Designing a nanobody against a Tropheryma whipplei Fe-S metabolism associated protein

How can a nanobody's loops grip a largely helical surface that mixes oily, aromatic and charged side chains? Burying nonpolar groups pays only if the shapes fit, and a polar group taken out of water needs a new partner. The target posing this problem is the Fe-S metabolism associated domain-containing protein of Tropheryma whipplei, or possibly one domain of it. All structures and binding effects here are model predictions, not experimental findings.

Target sequence: MTSALEKIRDDFIAIPEGERLNLLLYFSDSLPPLPDHASSLVNREVPECQSPLSFLLEVKENRVYIWAYAPKEAPTTRGFASIVVQGIYGETVENALGVPSDFPLTLGLTRLVSPLRLRGMSAFIARVKAML

Starting nanobody: QVQLVESGGGLVQPRGSLRLSCAASGFKFIITSMSWYRQAPGKEREMVSTISRILGTTNYSDSVKGRFTISRDNAKNTVYLHMNSLKPEDTAVYYCNAETYRESPWGQGTQVTVSS

Modelled complex:
Amino acid sequence: MTSALEKIRDDFIAIPEGERLNLLLYFSDSLPPLPDHASSLVNREVPECQSPLSFLLEVKENRVYIWAYAPKEAPTTRGFASIVVQGIYGETVENALGVPSDFPLTLGLTRLVSPLRLRGMSAFIARVKAML
Amino acid sequence: QVQLVESGGGLVQPRGSLRLSCAASGFKFIITSMSWYRQAPGKEREMVSTISRILGTTNYSDSVKGRFTISRDNAKNTVYLHMNSLKPEDTAVYYCNAETYRESPWGQGTQVTVSS
Repeated sequence: MTSALEKIRDDFIAIPEGERLNLLLYFSDSLPPLPDHASSLVNREVPECQSPLSFLLEVKENRVYIWAYAPKEAPTTRGFASIVVQGIYGETVENALGVPSDFPLTLGLTRLVSPLRLRGMSAFIARVKAML
Repeated sequence: QVQLVESGGGLVQPRGSLRLSCAASGFKFIITSMSWYRQAPGKEREMVSTISRILGTTNYSDSVKGRFTISRDNAKNTVYLHMNSLKPEDTAVYYCNAETYRESPWGQGTQVTVSS
């Protein structure tokens, strides 16, 4: 588990359920840009997601660096991608592997986001961990 | 990269007022907690005030409570420290600190000098 993901989960749980989609949209707007060296990295797709989602990943000195792309027309997917990227970026391989693949279920969004989308985000995390 | 730039320091007389600013870039400001710290010569850096991400909850050290006010302008990605009733013991370099989900960068500091 990563300290960043714990903080993100705590922020979602601390606010009223009716505000959680707004927080997800703030994450959507905060998705970090792809790196300058994106063309030197292998683009990997997450086909389990209903909306387009792809990511780039590299490991340097036992630390994970990750970036993602999701279109602005898919703000829920983009928001979850932002959470995963910001939660794992710069973390050790051990801490990243410690992230439960069902982490998206812990954000208190099960009444607000379809089970299919949540499973897609769990698959994204599983694919990230498989590369470590 | 996250960058923080403080400004607004200077020389001020006791019981005077001053406003510090900290401009932030490279992150989404609303999901970042912001703080002011200060360090006087020969002393350790100490917390002055904080304003939390999302809810905007403010906290103050006992030494500044009632005299200083922290605020944030999310549209300008800027946090302010409004300092009133300044005392010589408030003399220090004031540092802006941001707490994102992954890192806690510092600004370079701005000098505040309170002298008679």

Numbering runs sequentially along each chain, not by an antibody scheme. Substitutions are always in the binder, whose binding loops are CDR1, CDR2 and CDR3. Each candidate is made from, and compared with, the working design, meaning the best so far.

1. What happens on changing lysine 28 to arginine in CDR1 and arginine 102 to glycine in CDR3? Prediction: the candidate binds more weakly, and the starting design stays. Binder Lys28 originally rests on target Ser30, and binder Arg102 on target Tyr89, but the candidate has no reliable docked arrangement. Glycine removes a side chain and loosens the backbone, which may matter, though neither substitution is tested alone.

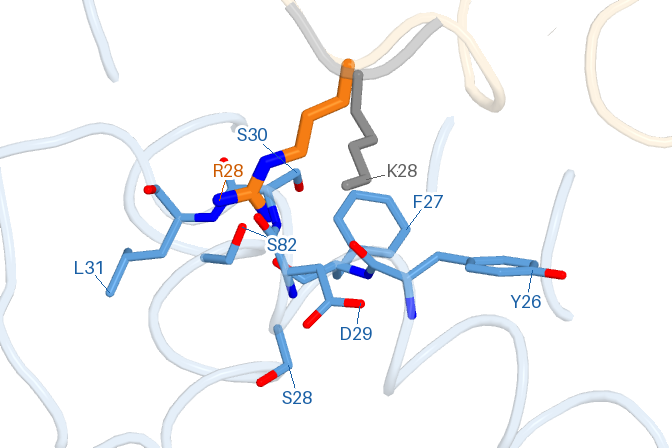
Lysine 28 to arginine, overlaid on the earlier pose near target Tyr26, Asp29 and Ser30, with the old side chain gray, the new one orange and target residues blue. Throughout, dashed lines are the polar contacts of just the one model drawn; the text counts only contacts that most of the models share.

2. What does arginine 53 to histidine do in CDR2? Prediction: binding weakens, so the arginine stays. Binder Arg53 lies against target Asp11 and forms a salt bridge with it. With histidine, the model cannot place the binder confidently. A shorter, mostly uncharged side chain is probably a poor partner for that carboxylate.

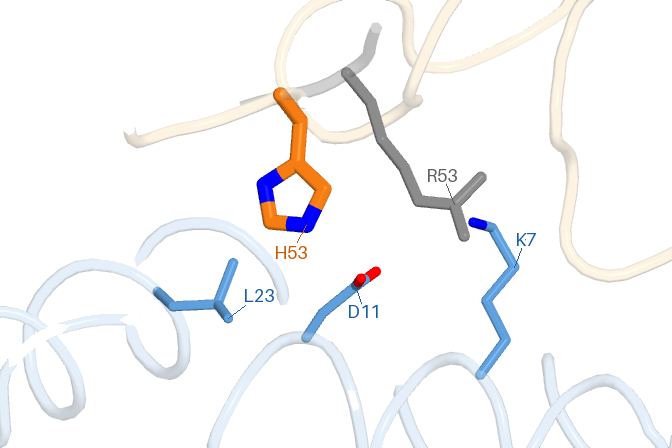
Arginine 53 to histidine, with target Lys7, Asp11 and Leu23.

3. How does tyrosine 101 to tryptophan fare in CDR3? Prediction: it binds more weakly and is dropped. Binder Tyr101 nestles among target Ala4, Lys7, Ile8, Asp11 and Phe27, and hydrogen-bonds to Asp11. Tryptophan leaves the docking uncertain, perhaps because it is bulkier and lacks the hydroxyl.

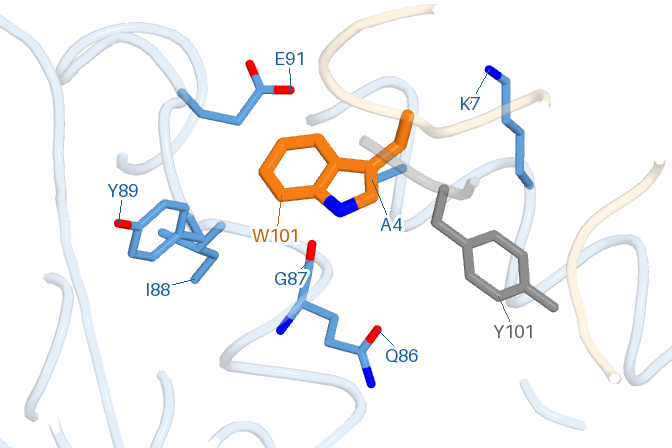
Tyrosine 101 to tryptophan, overlaid on the earlier pose near target Ala4, Lys7, Gln86 and Tyr89.

4. What follows from lysine 28 to serine? Prediction: the nanobody binds more tightly, and this becomes the working design. Where the lysine leans on target Ser30, the serine only grazes target Tyr26 and Ser30, and binder Tyr101 loses touch with target Ala4. These contacts do not explain the gain, though a small polar residue may be cheaper to hold at the rim than a long, flexible, charged one.

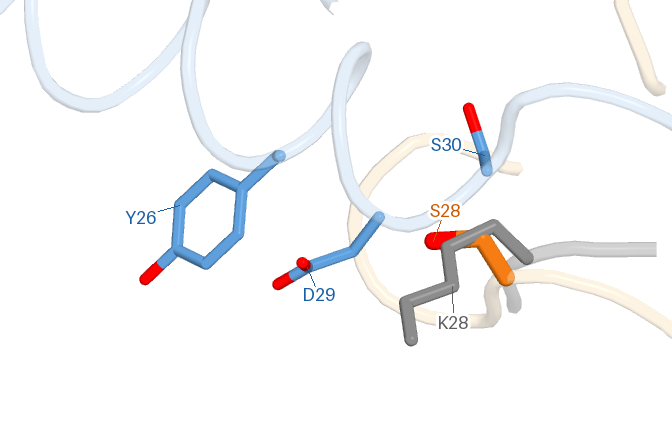
Lysine 28 to serine, with target Tyr26, Asp29 and Ser30.

5. What about isoleucine 30 to tryptophan in CDR1? Prediction: weaker binding, so isoleucine remains. Binder Ile30 sits on target Tyr26, whereas the tryptophan sits on target Leu23. Binder Ser28 and Ile31 now press on Tyr26, and Ile31 leaves target Phe27. The large double ring seems to shift the loop into a poorer fit.

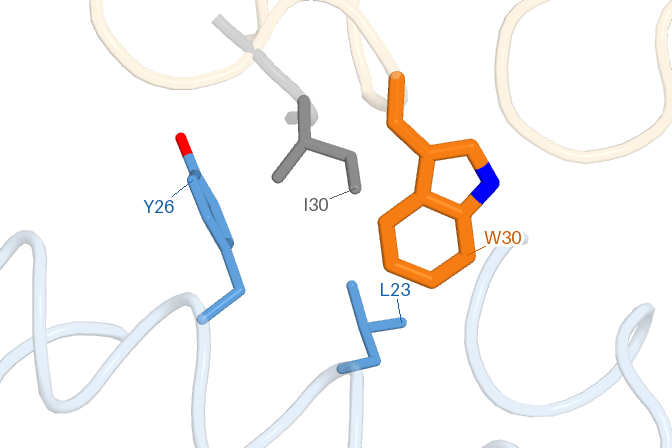
Isoleucine 30 to tryptophan, with target Leu23 and Tyr26.

6. What is the effect of leucine 55 to asparagine in CDR2? Prediction: the candidate binds much more weakly and is set aside. Binder Leu55 covers Ile15 in a target loop, and with asparagine no dependable complex emerges. The two side chains are similar in size, so the likely problem is a polar amide facing a hydrocarbon that offers it no hydrogen bonds.

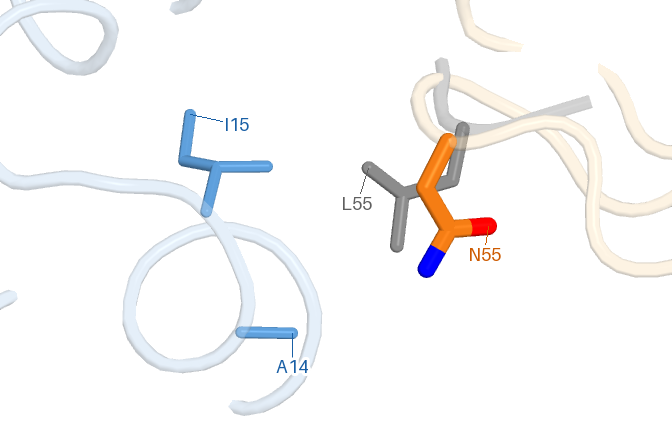
Leucine 55 to asparagine, with target Ala14 and Ile15.

7. How does isoleucine 30 to phenylalanine compare? Prediction: binding tightens, and the substitution is carried forward. Binder Phe30 keeps the isoleucine's partner, target Tyr26, while binder Ser28 settles against target Ser30. A single flat ring plausibly offers Tyr26 a broader face without the rearrangement seen with tryptophan.

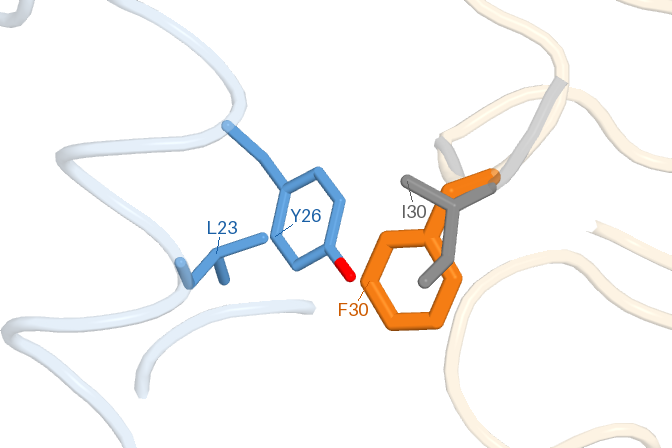
Isoleucine 30 to phenylalanine, with target Leu23 and Tyr26.

8. What comes of isoleucine 31 to leucine in CDR1? Prediction: this candidate binds more tightly and takes over as the working design. The isoleucine touches target Phe27, while the leucine reaches both Tyr26 and Phe27, although binder Ser28 eases off target Ser30. Leucine has the same atoms but branches farther from the backbone, which apparently suits these neighboring rings.

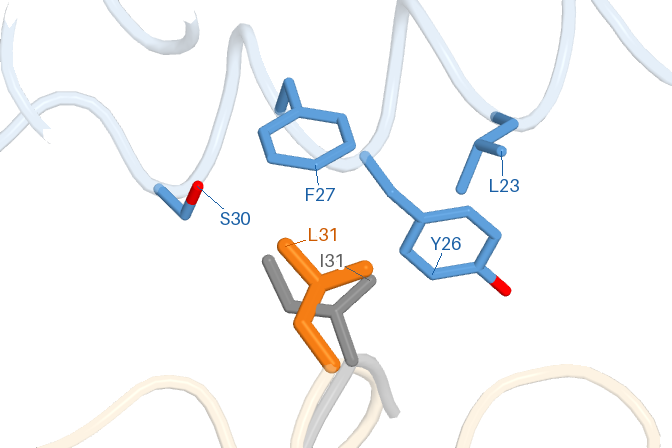
Isoleucine 31 to leucine, with target Leu23, Tyr26, Phe27 and Ser30.

9. What if arginine 53 to lysine is combined with tyrosine 101 to tryptophan? Prediction: binding is much weaker, and neither is kept. Both original residues engage target Asp11, one by a salt bridge and one by a hydrogen bond, and without them the model finds no convincing placement. Lysine keeps the charge but not arginine's forked hydrogen-bonding group. Its own effect is unknown, since tryptophan alone is already unfavorable in candidate 3.

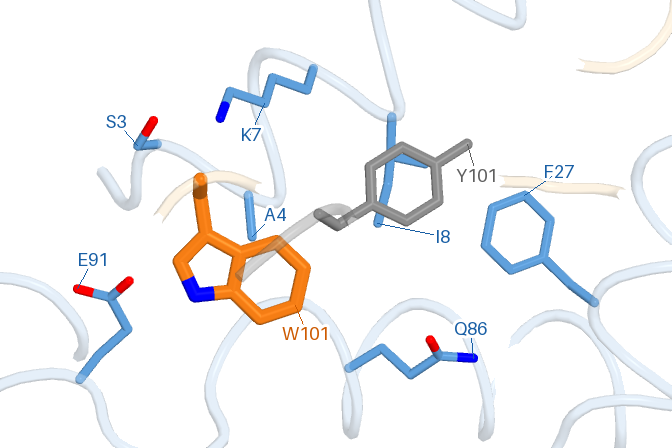
Tyrosine 101 to tryptophan, overlaid on the earlier pose near target Lys7, Ile8, Phe27 and Gln86.

10. Where does isoleucine 54 to serine in CDR2 lead? Prediction: to much weaker binding, so isoleucine stays. Binder Ile54 fits against target Asp11 and Leu23, but the serine version has no well-defined bound position. Serine probably leaves a gap beside Leu23 and may expose the nearby salt bridge to more water.

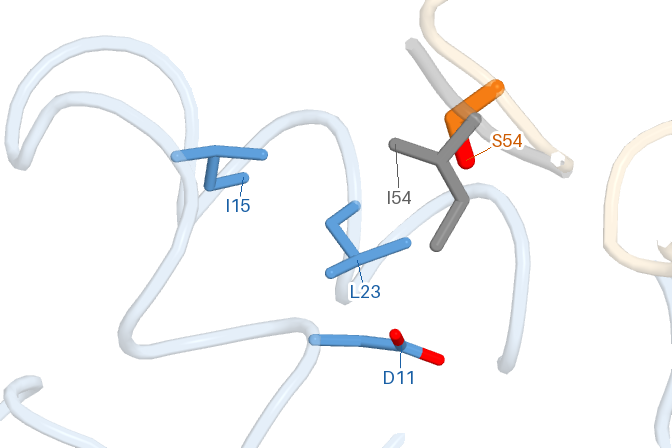
Isoleucine 54 to serine, overlaid on the earlier pose near target Asp11, Ile15 and Leu23.

11. What do phenylalanine 30 to tyrosine and arginine 102 to isoleucine do together? Prediction: the pair binds more tightly, and both enter the working design. Binder position 30 still meets target Tyr26, and position 102, which by now touches target Gln86 and Tyr89, keeps those partners. Tyrosine adds a hydroxyl to the ring, while isoleucine offers a compact nonpolar surface in place of a flexible charge. Either could help, and the unchanged contacts cannot say which.

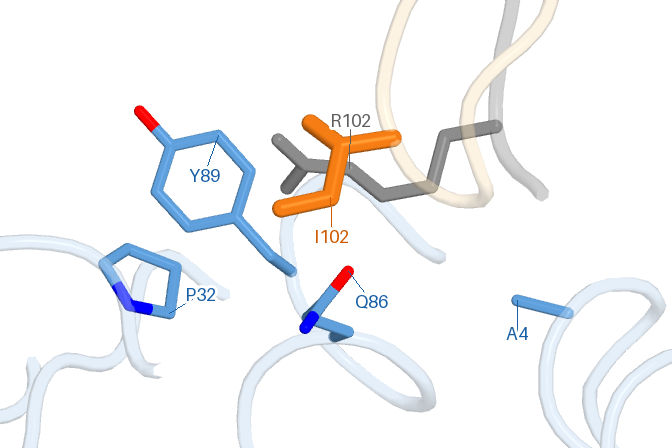
Arginine 102 to isoleucine, with target Pro32, Gln86 and Tyr89.

12. How do tyrosine 30 to leucine and isoleucine 102 to tyrosine fare as a pair? Prediction: they bind more weakly and are discarded. Binder Leu30 still contacts target Tyr26, and binder Tyr102 still contacts target Gln86 and Tyr89, so the list of partners explains nothing. Losing the ring at 30 would fit the lesson of candidate 7, but added bulk at 102 could equally be responsible.

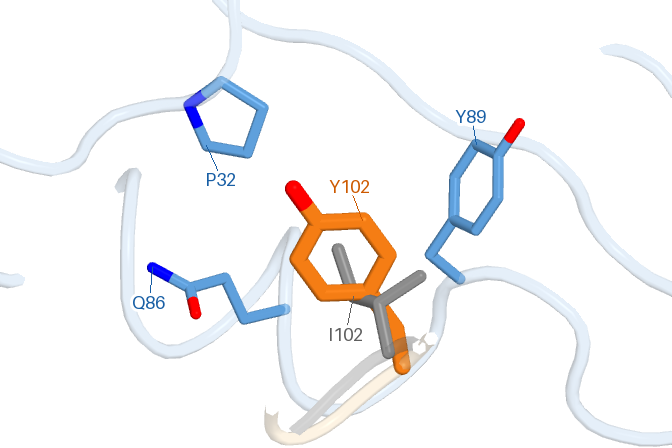
Isoleucine 102 to tyrosine, with target Pro32, Gln86 and Tyr89.

13. What happens with tyrosine 101 to isoleucine? Prediction: the nanobody binds much more weakly, and tyrosine is retained. In the working design, binder Tyr101 lies among target Lys7, Ile8, Phe27 and Gln86 and hydrogen-bonds to Asp11. With isoleucine, the docking becomes unreliable. Nonpolar character alone seems insufficient without the ring's reach and its hydroxyl.

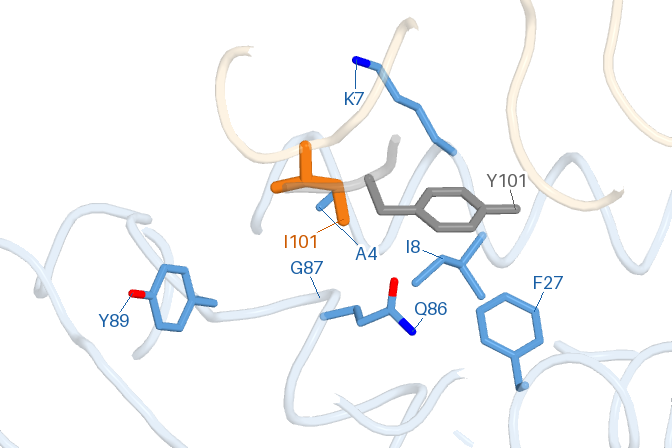
Tyrosine 101 to isoleucine, overlaid on the earlier pose near target Lys7, Ile8, Phe27 and Gln86.

14. What does phenylalanine 27 to tyrosine do in CDR1? Prediction: binding is about the same, and the working design stands. The binder's Phe27 has no consistent contact with the target, whereas the tyrosine reaches target Pro32 and Pro33. Aromatic rings often pair well with proline, but this peripheral contact may gain no more than it costs in displaced water.

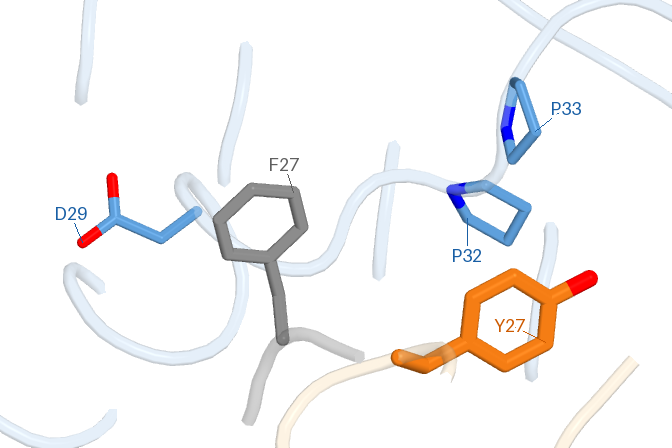
Binder phenylalanine 27 to tyrosine, with target Asp29, Pro32 and Pro33.

15. What about tyrosine 101 to threonine? Prediction: much weaker binding, so it is not adopted. The packing of binder Tyr101 and its hydrogen bond to target Asp11 disappear, the threonine finds no lasting partner, and the nanobody docks differently. Threonine has a hydroxyl, but presumably on too short a side chain to do the same job.

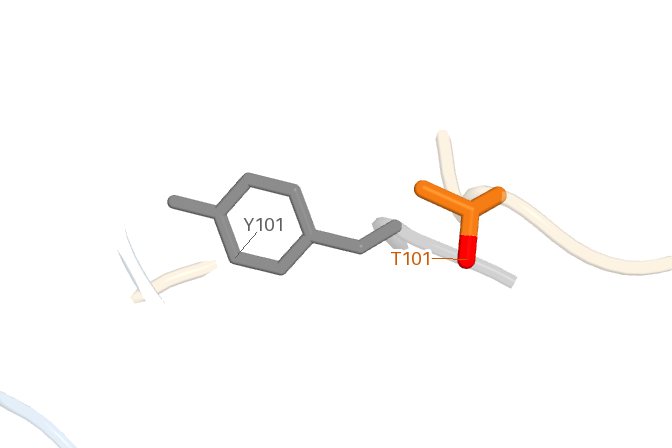
Tyrosine 101 to threonine, with the old binder overlaid on the new pose and no target residue near enough to draw.

16. How does phenylalanine 27 to glutamine compare? Prediction: there is no appreciable change in binding, and phenylalanine stays. Binder Gln27 just brushes target Pro32 and Gln86, where the phenylalanine makes no regular contact. Similar results for aromatic and polar side chains suggest that this position contributes little.

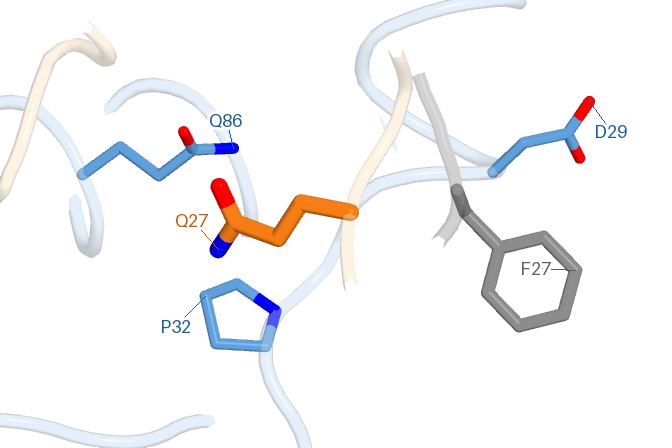
Binder phenylalanine 27 to glutamine, with target Asp29, Pro32 and Gln86.

17. What follows from leucine 31 to proline with glycine 56 to aspartate in CDR2? Prediction: the candidate binds much more weakly, leaving the working design in place. Binder Pro31 keeps target Tyr26 but loses target Phe27, and position 56 stays clear of the target before and after. Binder Ser28 gains Tyr26 and Ile54 gains target Ile15, while binder Ile102 loses target Tyr89. Proline may distort CDR1, or replacing glycine may strain CDR2, and the two cannot be separated here.

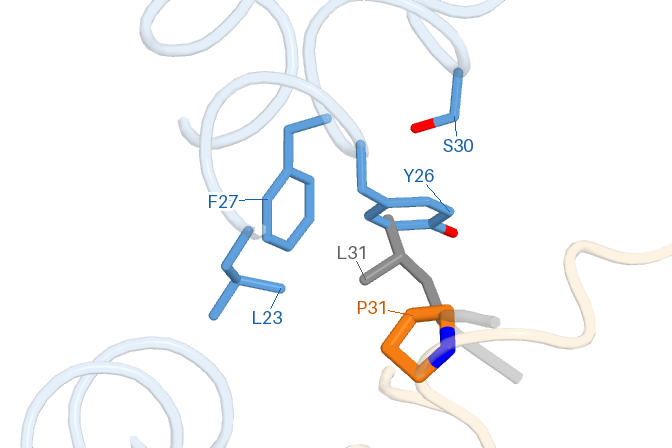
Leucine 31 to proline, with target Leu23, Tyr26, Phe27 and Ser30.

The best design overall is candidate 11, which differs from the start by lysine 28 to serine, isoleucine 30 to tyrosine, isoleucine 31 to leucine and arginine 102 to isoleucine. It is predicted to bind much more tightly than the starting nanobody, with a confidently modelled interface.

Final nanobody: QVQLVESGGGLVQPRGSLRLSCAASGFSFYLTSMSWYRQAPGKEREMVSTISRILGTTNYSDSVKGRFTISRDNAKNTVYLHMNSLKPEDTAVYYCNAETYIESPWGQGTQVTVSS

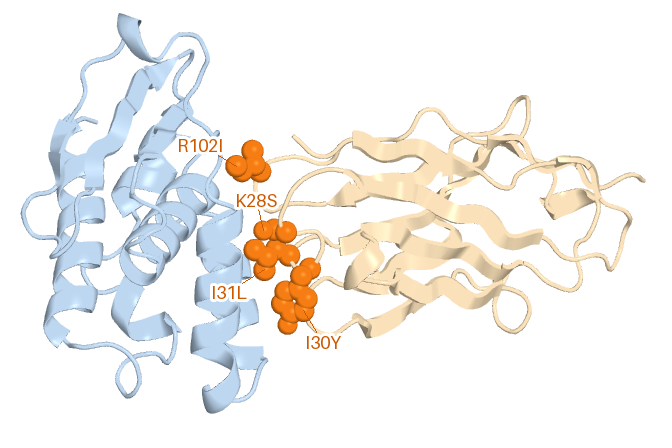
The final complex, with the target pale blue, the binder pale orange and side chains that differ from the start as orange spheres.

What does this target want from a binder? The predictions favor a core built around target Asp11, with binder Arg53 supplying a salt bridge and binder Tyr101 a hydrogen bond, its ring lying among target Lys7, Ile8, Phe27 and Gln86. Beside this core they favor nonpolar side chains, with binder Ile54 on target Leu23 and binder Leu55 on target Ile15. Binder Glu99 also forms a modelled salt bridge with target Lys7, though its importance is untested.

In CDR1, the predictions favor a single aromatic ring at 30 against target Tyr26, leucine at 31 across target Tyr26 and Phe27, and serine over lysine at 28. Isoleucine at 102 sits on target Gln86 and Tyr89, but is supported only together with Tyr30. Binder position 27 tolerates both replacements tried.

The predictions argue against tryptophan, isoleucine or threonine at 101, histidine at 53, small or polar replacements at 54 and 55, tryptophan at 30, and the combination of Pro31 with Asp56.